# Nanobody design against universal stress protein F

The target was universal stress protein F from Alphaproteobacteria, possibly a single domain of the full protein. The site combined a largely hydrophobic stretch of loop and helix with neighbouring polar and charged residues. All structures and outcomes here were computed, and none was verified by experiment.

Target sequence: MFKSILVPVAPDHPERLEEQLAIARALAGDDARIAVLSVVETVPLYVAAEVPTVVFERAEDETRAALEKALDGTGLALEVVHGHAPTVILDKMREMAADLVIIRSHKPGLSDWVMGSTAGRVVRHASCSVHVIR

Starting nanobody: QVQLVESGGGSVQAGGSLRLSCAASGVTGYMRMIGWFRQAPGKQREFVAAIIYSVRGAYYADSVKGRFTITRDNAKNTMYLQMDSLKPEDTAVYYCNAILSDDDGDWSAYWGQGTQVTVSS

A model of the two together, with the target as the first chain:
């Protein structure tokens, strides 16, 4: 039974959050803390000089709304942090003394890569159990 | 090495349609964005449309929303821009742009050579 569970969520598939939460609740002990985290990766300045950042900001706003809607009725709040995804996830893991991280790893592919490299880094550097969803 | 090759540009009368293609090759790492920008003579390059992979969404500049549609064929690493109800102010060189990242968190921007779109009144 786990007592402190971190659920990093990929913004491109908010519908997949339900599966992550189902696993978290199945593994949760009594009074377990479940934290839902969305990391918004910071666009580097040299990319921002060529590409309007408003496009990324609109995408973020729409995704945040979809994730918040998916959490309606669950009693869980979405935490949104800007940064490098593996770094932010590992920092949050340490901050909350997580004993489980539930993270999705997408198969390598050109069209759907958001969490693949992140999941690999989290597995390698986490100080707790990691449940990887394929 | 990453290459982006545009095609489908040309001349059309106002109200007409064109379909641009952008074929990507040599792609390594993770696609973050693929999209279209345009530049008219004497003006700054401006955003037209993009697909943001992290959120699986298509986004458009206000000036083209409702008239242009961006799509992709991931099996062919090809992106398309369907341009309908074209106006003389859509006349520009259209550039394909891709933003990739690698495992070290390094991001890179890539641009195609451009394809001319000319809309006559």
């Amino acid at each position: 039974m786990f007592k402190s569970i971190l659920v990093p969520v990929a913004p491109d598939h908010p519908e997949r959050l339900e599966e992550q939460l189902a696993i978290a609740r199945a593994l949760a002990g009594d009074d377990a803390r479940i934290a839902v985290l969305s990391v918004v990766e910071t666009v580097p300045l040299y990319v921002a000089a060529e590409v309007p950042t408003v496009v990324f900001e609109r995408a973020e706003d729409e995704t945040r709304a979809a994730l918040e809607k998916a959490l309606d009725g669950t009693g869980l709040a979405l935490e949104v942090v800007h940064g490098h995804a593996p770094t932010v996830i590992l920092d949050k893991m340490r901050e909350m003394a997580a004993d489980l991280v539930i993270i999705r790893s997408h198969k390598p592919g050109l069209s759907d890569w958001v969490m693949g490299s992140t999941a690999g880094r989290v597995v390698r550097h986490a100080s707790c159990s990691v449940h990887v969803i394929r | 090495q990453v290459q982006l090759v545009e095609s489908g540009g040309g001349s059309v009368q106002a109200g007409g349609s064109l379909r641009l293609s952008c074929a990507a090759s040599g792609v390594t790492g993770y696609m973050r964005m693929i999209g279209w920008f345009r530049q008219a003579p004497g003006k700054q390059r401006e955003f037209v449309a993009a697909i943001i992979y992290s959120v699986r969404g298509a986004y458009y500049a206000d000036s083209v929303k409702g008239r242009f549609t961006i799509t992709r064929d991931n099996a062919k690493n090809t992106m398309y821009l369907q341009m309908d109800s074209l106006k003389p102010e859509d006349t520009a060189v259209y550039y394909c742009n891709a933003i990739l990242s690698d495992d070290d968190g390094d991001w890179s921007a890539y641009w195609g050579q451009g394809t001319q779109v000319t809309v006559s009144s």

Numbering runs sequentially along each chain, without an antibody numbering scheme. Replacements were always in the nanobody, and target residues are labelled as such. Each mutant was compared with the parent sequence, the best design up to that point.

## 1. S54T/I99L

S54 in CDR2 formed a backbone-to-backbone hydrogen bond with target D12, and I99 in CDR3 packed against target V47 and V51.

The mutant scored level with the parent sequence and was not kept. T54 preserved the bond, which needs no particular side chain. L99 held both valines and also reached target F56, so the hydrophobic patch appeared to accept either isomer.

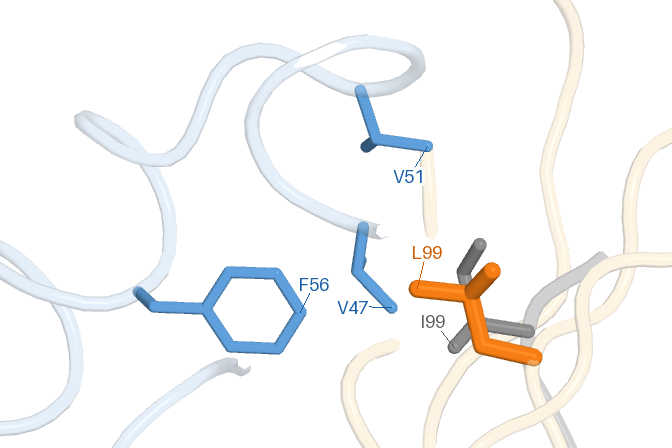
I99L beside target V47, V51 and F56, with the old side chain gray, the new one orange and target residues blue. Here and below, any dashes link polar atoms that lie close in one sampled model; the text follows the consensus of the predictions, so the two can differ.

## 2. W107F

W107 in CDR3 lay against target V43, P44 and Y46, with a backbone hydrogen bond to the last.

Predicted affinity was higher, and W107F was carried forward. F107 exchanged target Y46 for V47 while keeping V43 and P44. Framework R45 gained a salt bridge to target E50, and F37 and I99 changed partners, although M33 lost target F56. The smaller ring may have let the nanobody settle more comfortably against this loop.

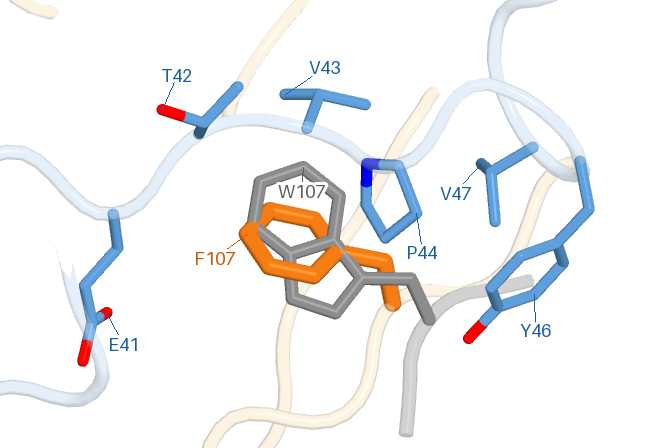
W107F with target V43, P44, Y46 and V47.

## 3. R32H/G57A

R32 in CDR1 made a salt bridge with target E41, whereas G57 in CDR2 had no lasting contact.

Predicted affinity was essentially unchanged, so the parent sequence stayed. H32 packed against target V43, and A57 remained unengaged. The new packing may have offset the lost charge pair.

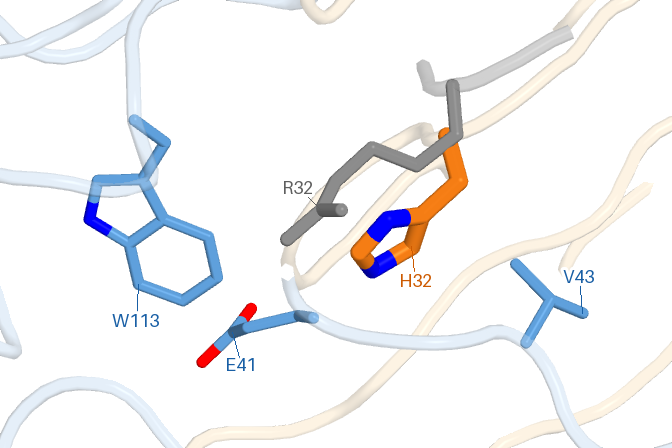
R32H near target E41, V43 and W113.

## 4. Y30K/Y59T

Y30 in CDR1 rested on target V114. Y59 in CDR2 lay along target V55, R58, A59 and E62, hydrogen bonding to the glutamate.

This mutant scored far below the parent sequence and was discarded. No reliable binding arrangement emerged, so new contacts could not be assigned. Threonine was probably too short to cover the helix as tyrosine had, but the loss of either ring could have contributed.

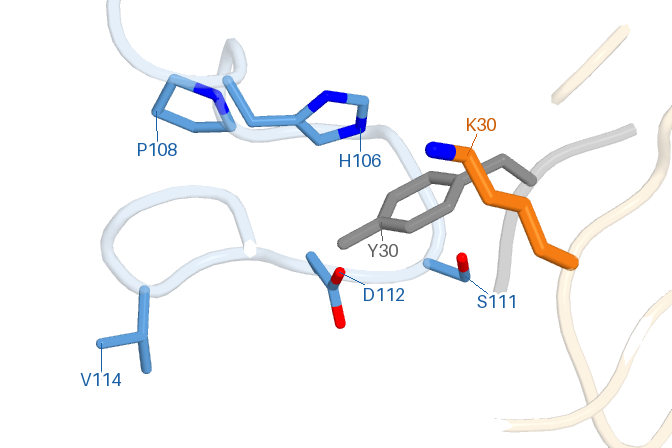
Y30K with target H106, P108, S111, D112 and V114.

## 5. I52V/V55S/A109S

In CDR2, I52 touched target V55, F56 and A59, and the nanobody's V55 touched target A59 and T63. A109 in CDR3 met target V47.

The combination outperformed the parent sequence in silico and replaced it. V52 retained target F56 and A59, S55 retained A59, and S109 stayed on V47. M33 also recovered its contact with target F56. Smaller CDR2 side chains may have eased the fit against the helix, though no replacement was tested alone.

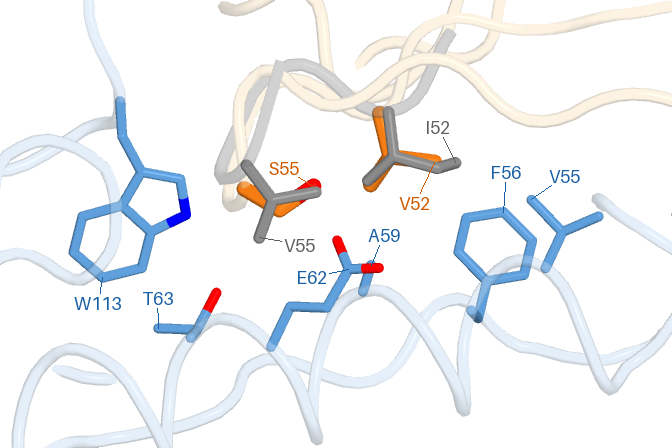
I52V/V55S facing target V55, F56, A59 and T63.

## 6. Y30T/R56G/F107G

Y30 now only grazed target V114 and S117. R56 in CDR2 packed against target D12 and hydrogen bonded to H13, while F107 covered target E41, V43, P44 and V47.

Together the replacements were expected to hurt, and they were dropped. T30 and G56 had no stable partners, and G107 only brushed target P44 and V47. R32 picked up packing on target E41 and V43, apparently too little to make up for the lost side chains.

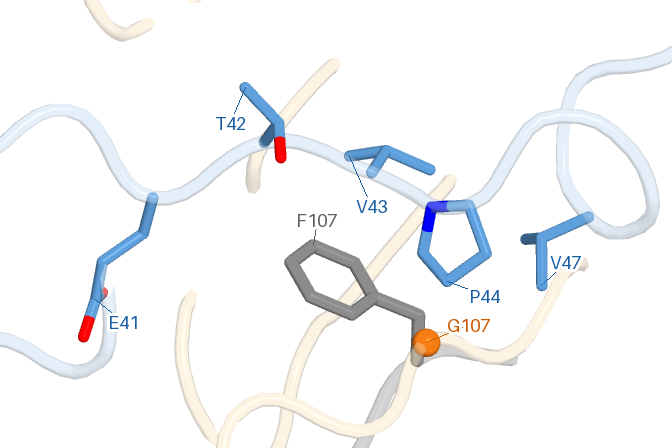
F107G against target E41, V43, P44 and V47.

## 7. D104H/F107Y

D104 in CDR3 formed a salt bridge with target R121, and F107 sat on target E41, V43, P44 and V47.

The mutant underperformed in silico and was set aside. Y107 kept the hydrophobic contacts and added a hydrogen bond to target E41 and a backbone one to Y46. H104 merely skimmed target H84. The lost salt bridge may have outweighed these gains, or the partly buried hydroxyl may have carried its own cost.

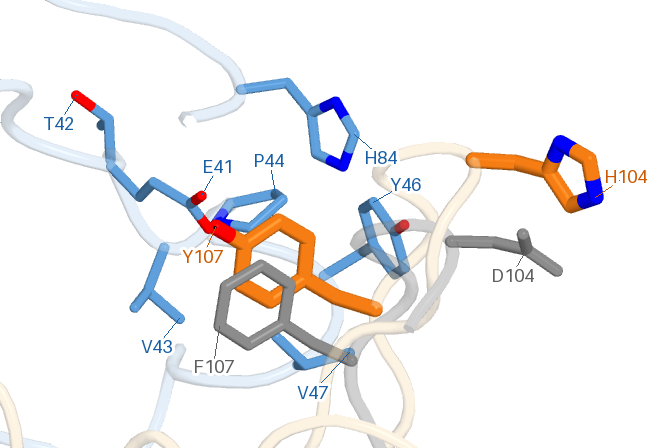
D104H/F107Y with target E41, V43, P44, Y46, V47 and H84.

## 8. S54T/S55V/R56L

S54 packed on target P11 and bonded to the backbone of D12. S55 touched target A59, and R56 engaged target D12 and H13.

Predicted affinity was lower, and the parent sequence was retained. The nanobody shifted, leaving all three new residues in glancing contact and losing the hydrogen bonds to target D12 and H13. S54T had been tolerated in mutant 1, and valine had occupied position 55 originally. That made R56L a plausible cause, since leucine cannot donate a side-chain hydrogen bond.

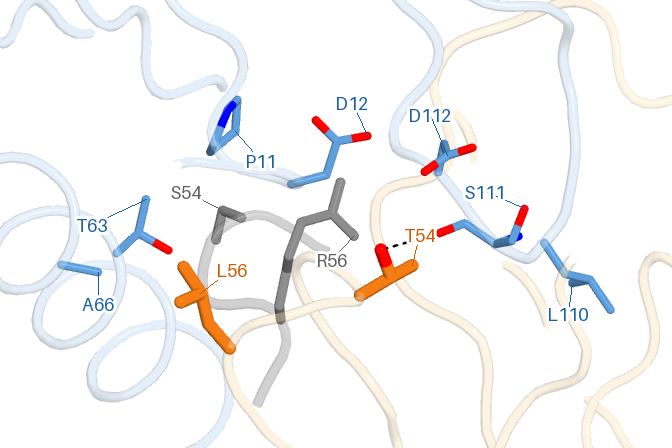
S54T/R56L near target P11, D12 and T63, with the old binder laid onto the new pose.

## 9. Y30H/Y59R/D103S

Y30 lightly touched target V114 and S117, and Y59 spanned the target helix from V55 to E62. D103 in CDR3 hydrogen bonded to target S117 and made a backbone bond with R121.

The mutant fell far below the parent sequence in score and was rejected. The model could not place it with confidence. Arginine at 59 might have paired with target E62, but it would have removed the aromatic surface and put positive charge near target R58. The other replacements could also have mattered.

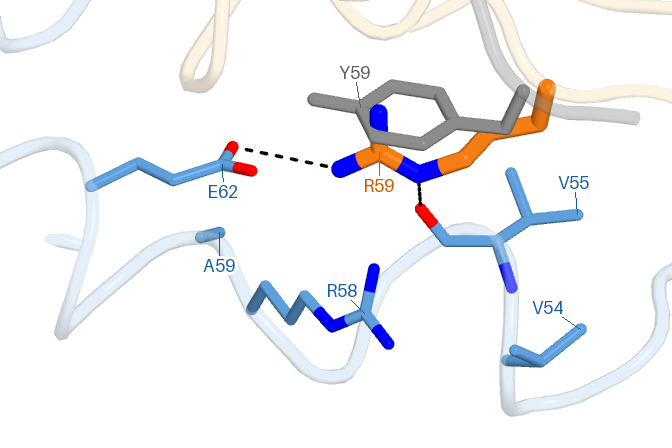
Y59R alongside target V55, R58, A59 and E62.

## 10. S55D/S109T

S55 rested against target A59, and S109 against target V47.

Predicted affinity was far lower, and neither replacement was kept. The complex had no dependable geometry. An aspartate close to target A59 and E62 could have suffered both desolvation and charge repulsion, although crowding by the branched T109 could not be excluded.

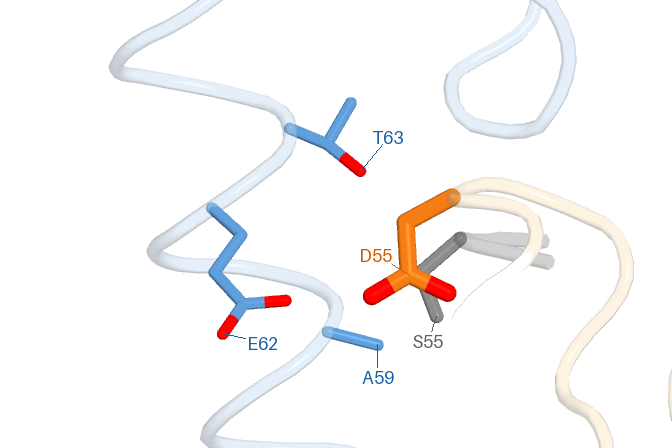
S55D near target A59, E62 and T63.

## 11. Y30Q/D104V/S108I

Y30 had marginal contact with target V114 and S117, D104 paired with target R121, and S108 in CDR3 brushed target V47.

This set scored below the parent sequence and went no further. Q30 packed on target V114, but V104 only grazed target H84 and R121, and I108 gained nothing over serine. As in mutant 7, removing the charge pair at 104 was a possible explanation.

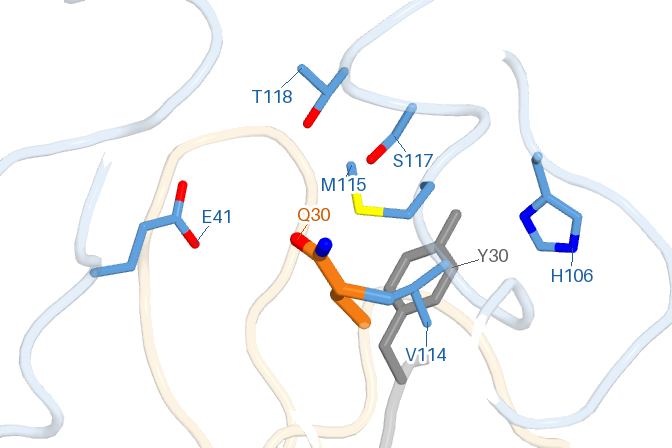
Y30Q with target V114, M115, S117 and T118.

## 12. M31P/R32H

M31 in CDR1 had no persistent target contact. R32 formed a salt bridge with target E41 and packed on V114.

The pair was expected to help, and the mutant became the parent sequence. P31 packed against target L110, and H32 against target E41 and V43. Proline supplied a hydrophobic contact and may have stiffened CDR1. R32H had appeared neutral in mutant 3, which hinted at a role for P31, but the backgrounds differed and the two replacements may have cooperated.

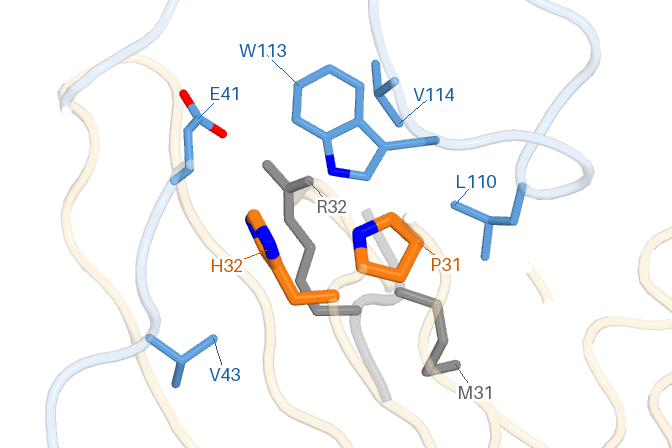
M31P/R32H with target E41, V43, L110 and V114.

## 13. Y53W/G105S

Y53 in CDR2 just reached target D12 and L110, while G105 in CDR3 skimmed target H84.

The mutant underperformed the parent sequence in silico and was not adopted. W53 only grazed target D12, and S105 packed on target H84. S54 gained a backbone bond to target T63, and R56 a salt bridge to target E15. However, H32 and F107 both lost target E41, and D103 lost its backbone bond to target R121. The added bulk may have disturbed the fit of neighbouring loops.

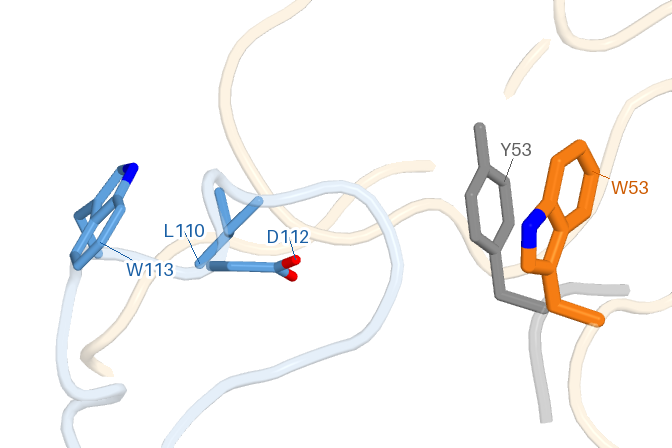
Y53W near target L110, D112 and W113.

## 14. Y53E/Y59K/F107T

Y53 was loosely associated with target D12 and L110. Y59 covered target V55, R58, A59 and E62, and F107 covered target E41, V43, P44 and V47.

These replacements were expected to hurt greatly and were abandoned. The nanobody moved, and E53 formed a salt bridge with target K107 and hydrogen bonds to L110 and S111. K59 kept only target V55, and T107 only target P44 and V47. The new polar contacts apparently could not compensate for the lost aromatic packing.

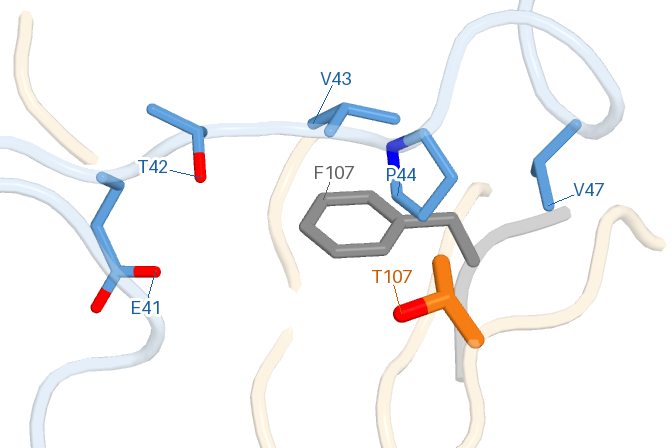
F107T beside target E41, V43, P44 and V47.

## 15. V27W/V52W

V27 in CDR1 packed against target L110, and V52 against target F56 and A59.

The mutant scored far below the parent sequence, which stayed in place. W52 kept the same partners, while W27 and P31 contacted target W113 instead of L110. The hydrogen bonds from Y30 to target S117 and from S54 to target D12 disappeared. One or both tryptophans were probably too large for the existing fit.

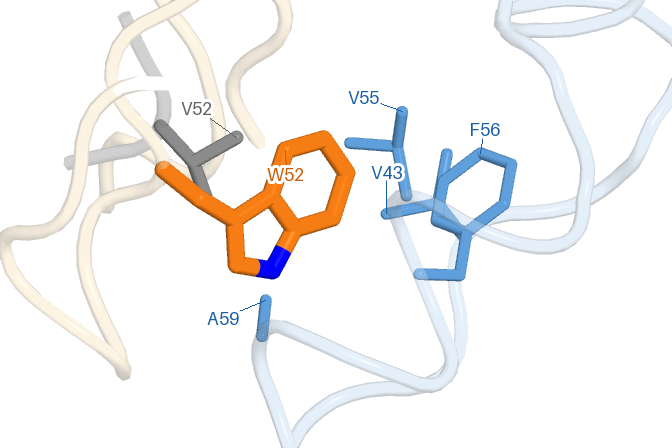
V52W facing target V43, V55, F56 and A59.

## 16. H32R/Y53F/R56E

H32 packed on target E41 and V43, and Y53 lightly touched target D12 and L110. R56 lay against target D12, hydrogen bonding to its backbone and to H13.

Predicted affinity dropped sharply, and the mutant was not retained. R32 restored the salt bridge with target E41 and F53 met target W113, but P31 lost target L110. E56 gave up the arginine's hydrogen bonds and placed negative charge beside target D12, a likely source of repulsion.

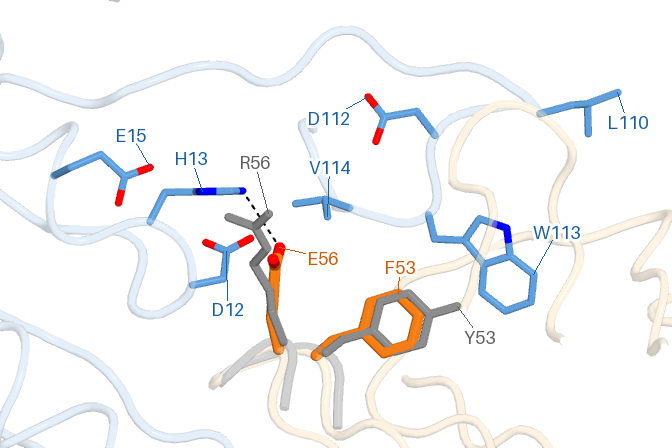
Y53F/R56E with target D12, H13, L110 and W113.

## Final design

The best design was mutant 12, which carried M31P/R32H/I52V/V55S/W107F/A109S. It scored far above the starting nanobody, and its interface was predicted with confidence.

Final sequence: QVQLVESGGGSVQAGGSLRLSCAASGVTGYPHMIGWFRQAPGKQREFVAAIVYSSRGAYYADSVKGRFTITRDNAKNTMYLQMDSLKPEDTAVYYCNAILSDDDGDFSSYWGQGTQVTVSS

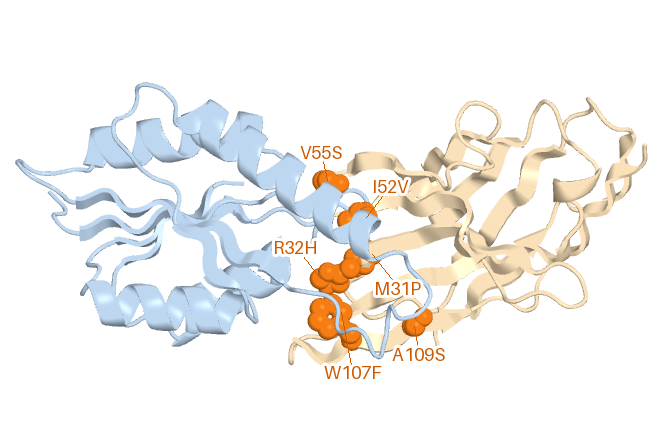
The final complex, with the target pale blue, the nanobody pale orange and side chains that differ from the start as orange spheres.

## What the predictions favored

The predictions favored hydrophobic coverage of the target from V43 to A59, supplied by nanobody M33, F37, F47, V52, I99 and F107. Phenylalanine at 107 was the only isolated improvement, so the other preferences were inferred from combined replacements or retained contacts.

Tyrosine suited position 59, offering a ring for the target helix and a hydroxyl for target E62. Every mutant that replaced it scored far lower. Small, uncharged residues suited 52 and 55, while V27 and P31 covered target L110 and H32 packed on target E41 and V43.

Polar contacts came from the S54 backbone and R56 at target D12 and H13, Y30 at target S117, D103 at target H84 and R121, and R45 at target E50. Mutants lacking Y30, R56 or D104 all scored lower, although the D104 salt bridge was not among the final design's steady contacts.

The changes to avoid, according to the predictions, were acids at 55 or 56, small residues at 107, and tryptophan at 27, 52 or 53. Extra hydrogen bonds or salt bridges did not rescue mutants that lost established contacts.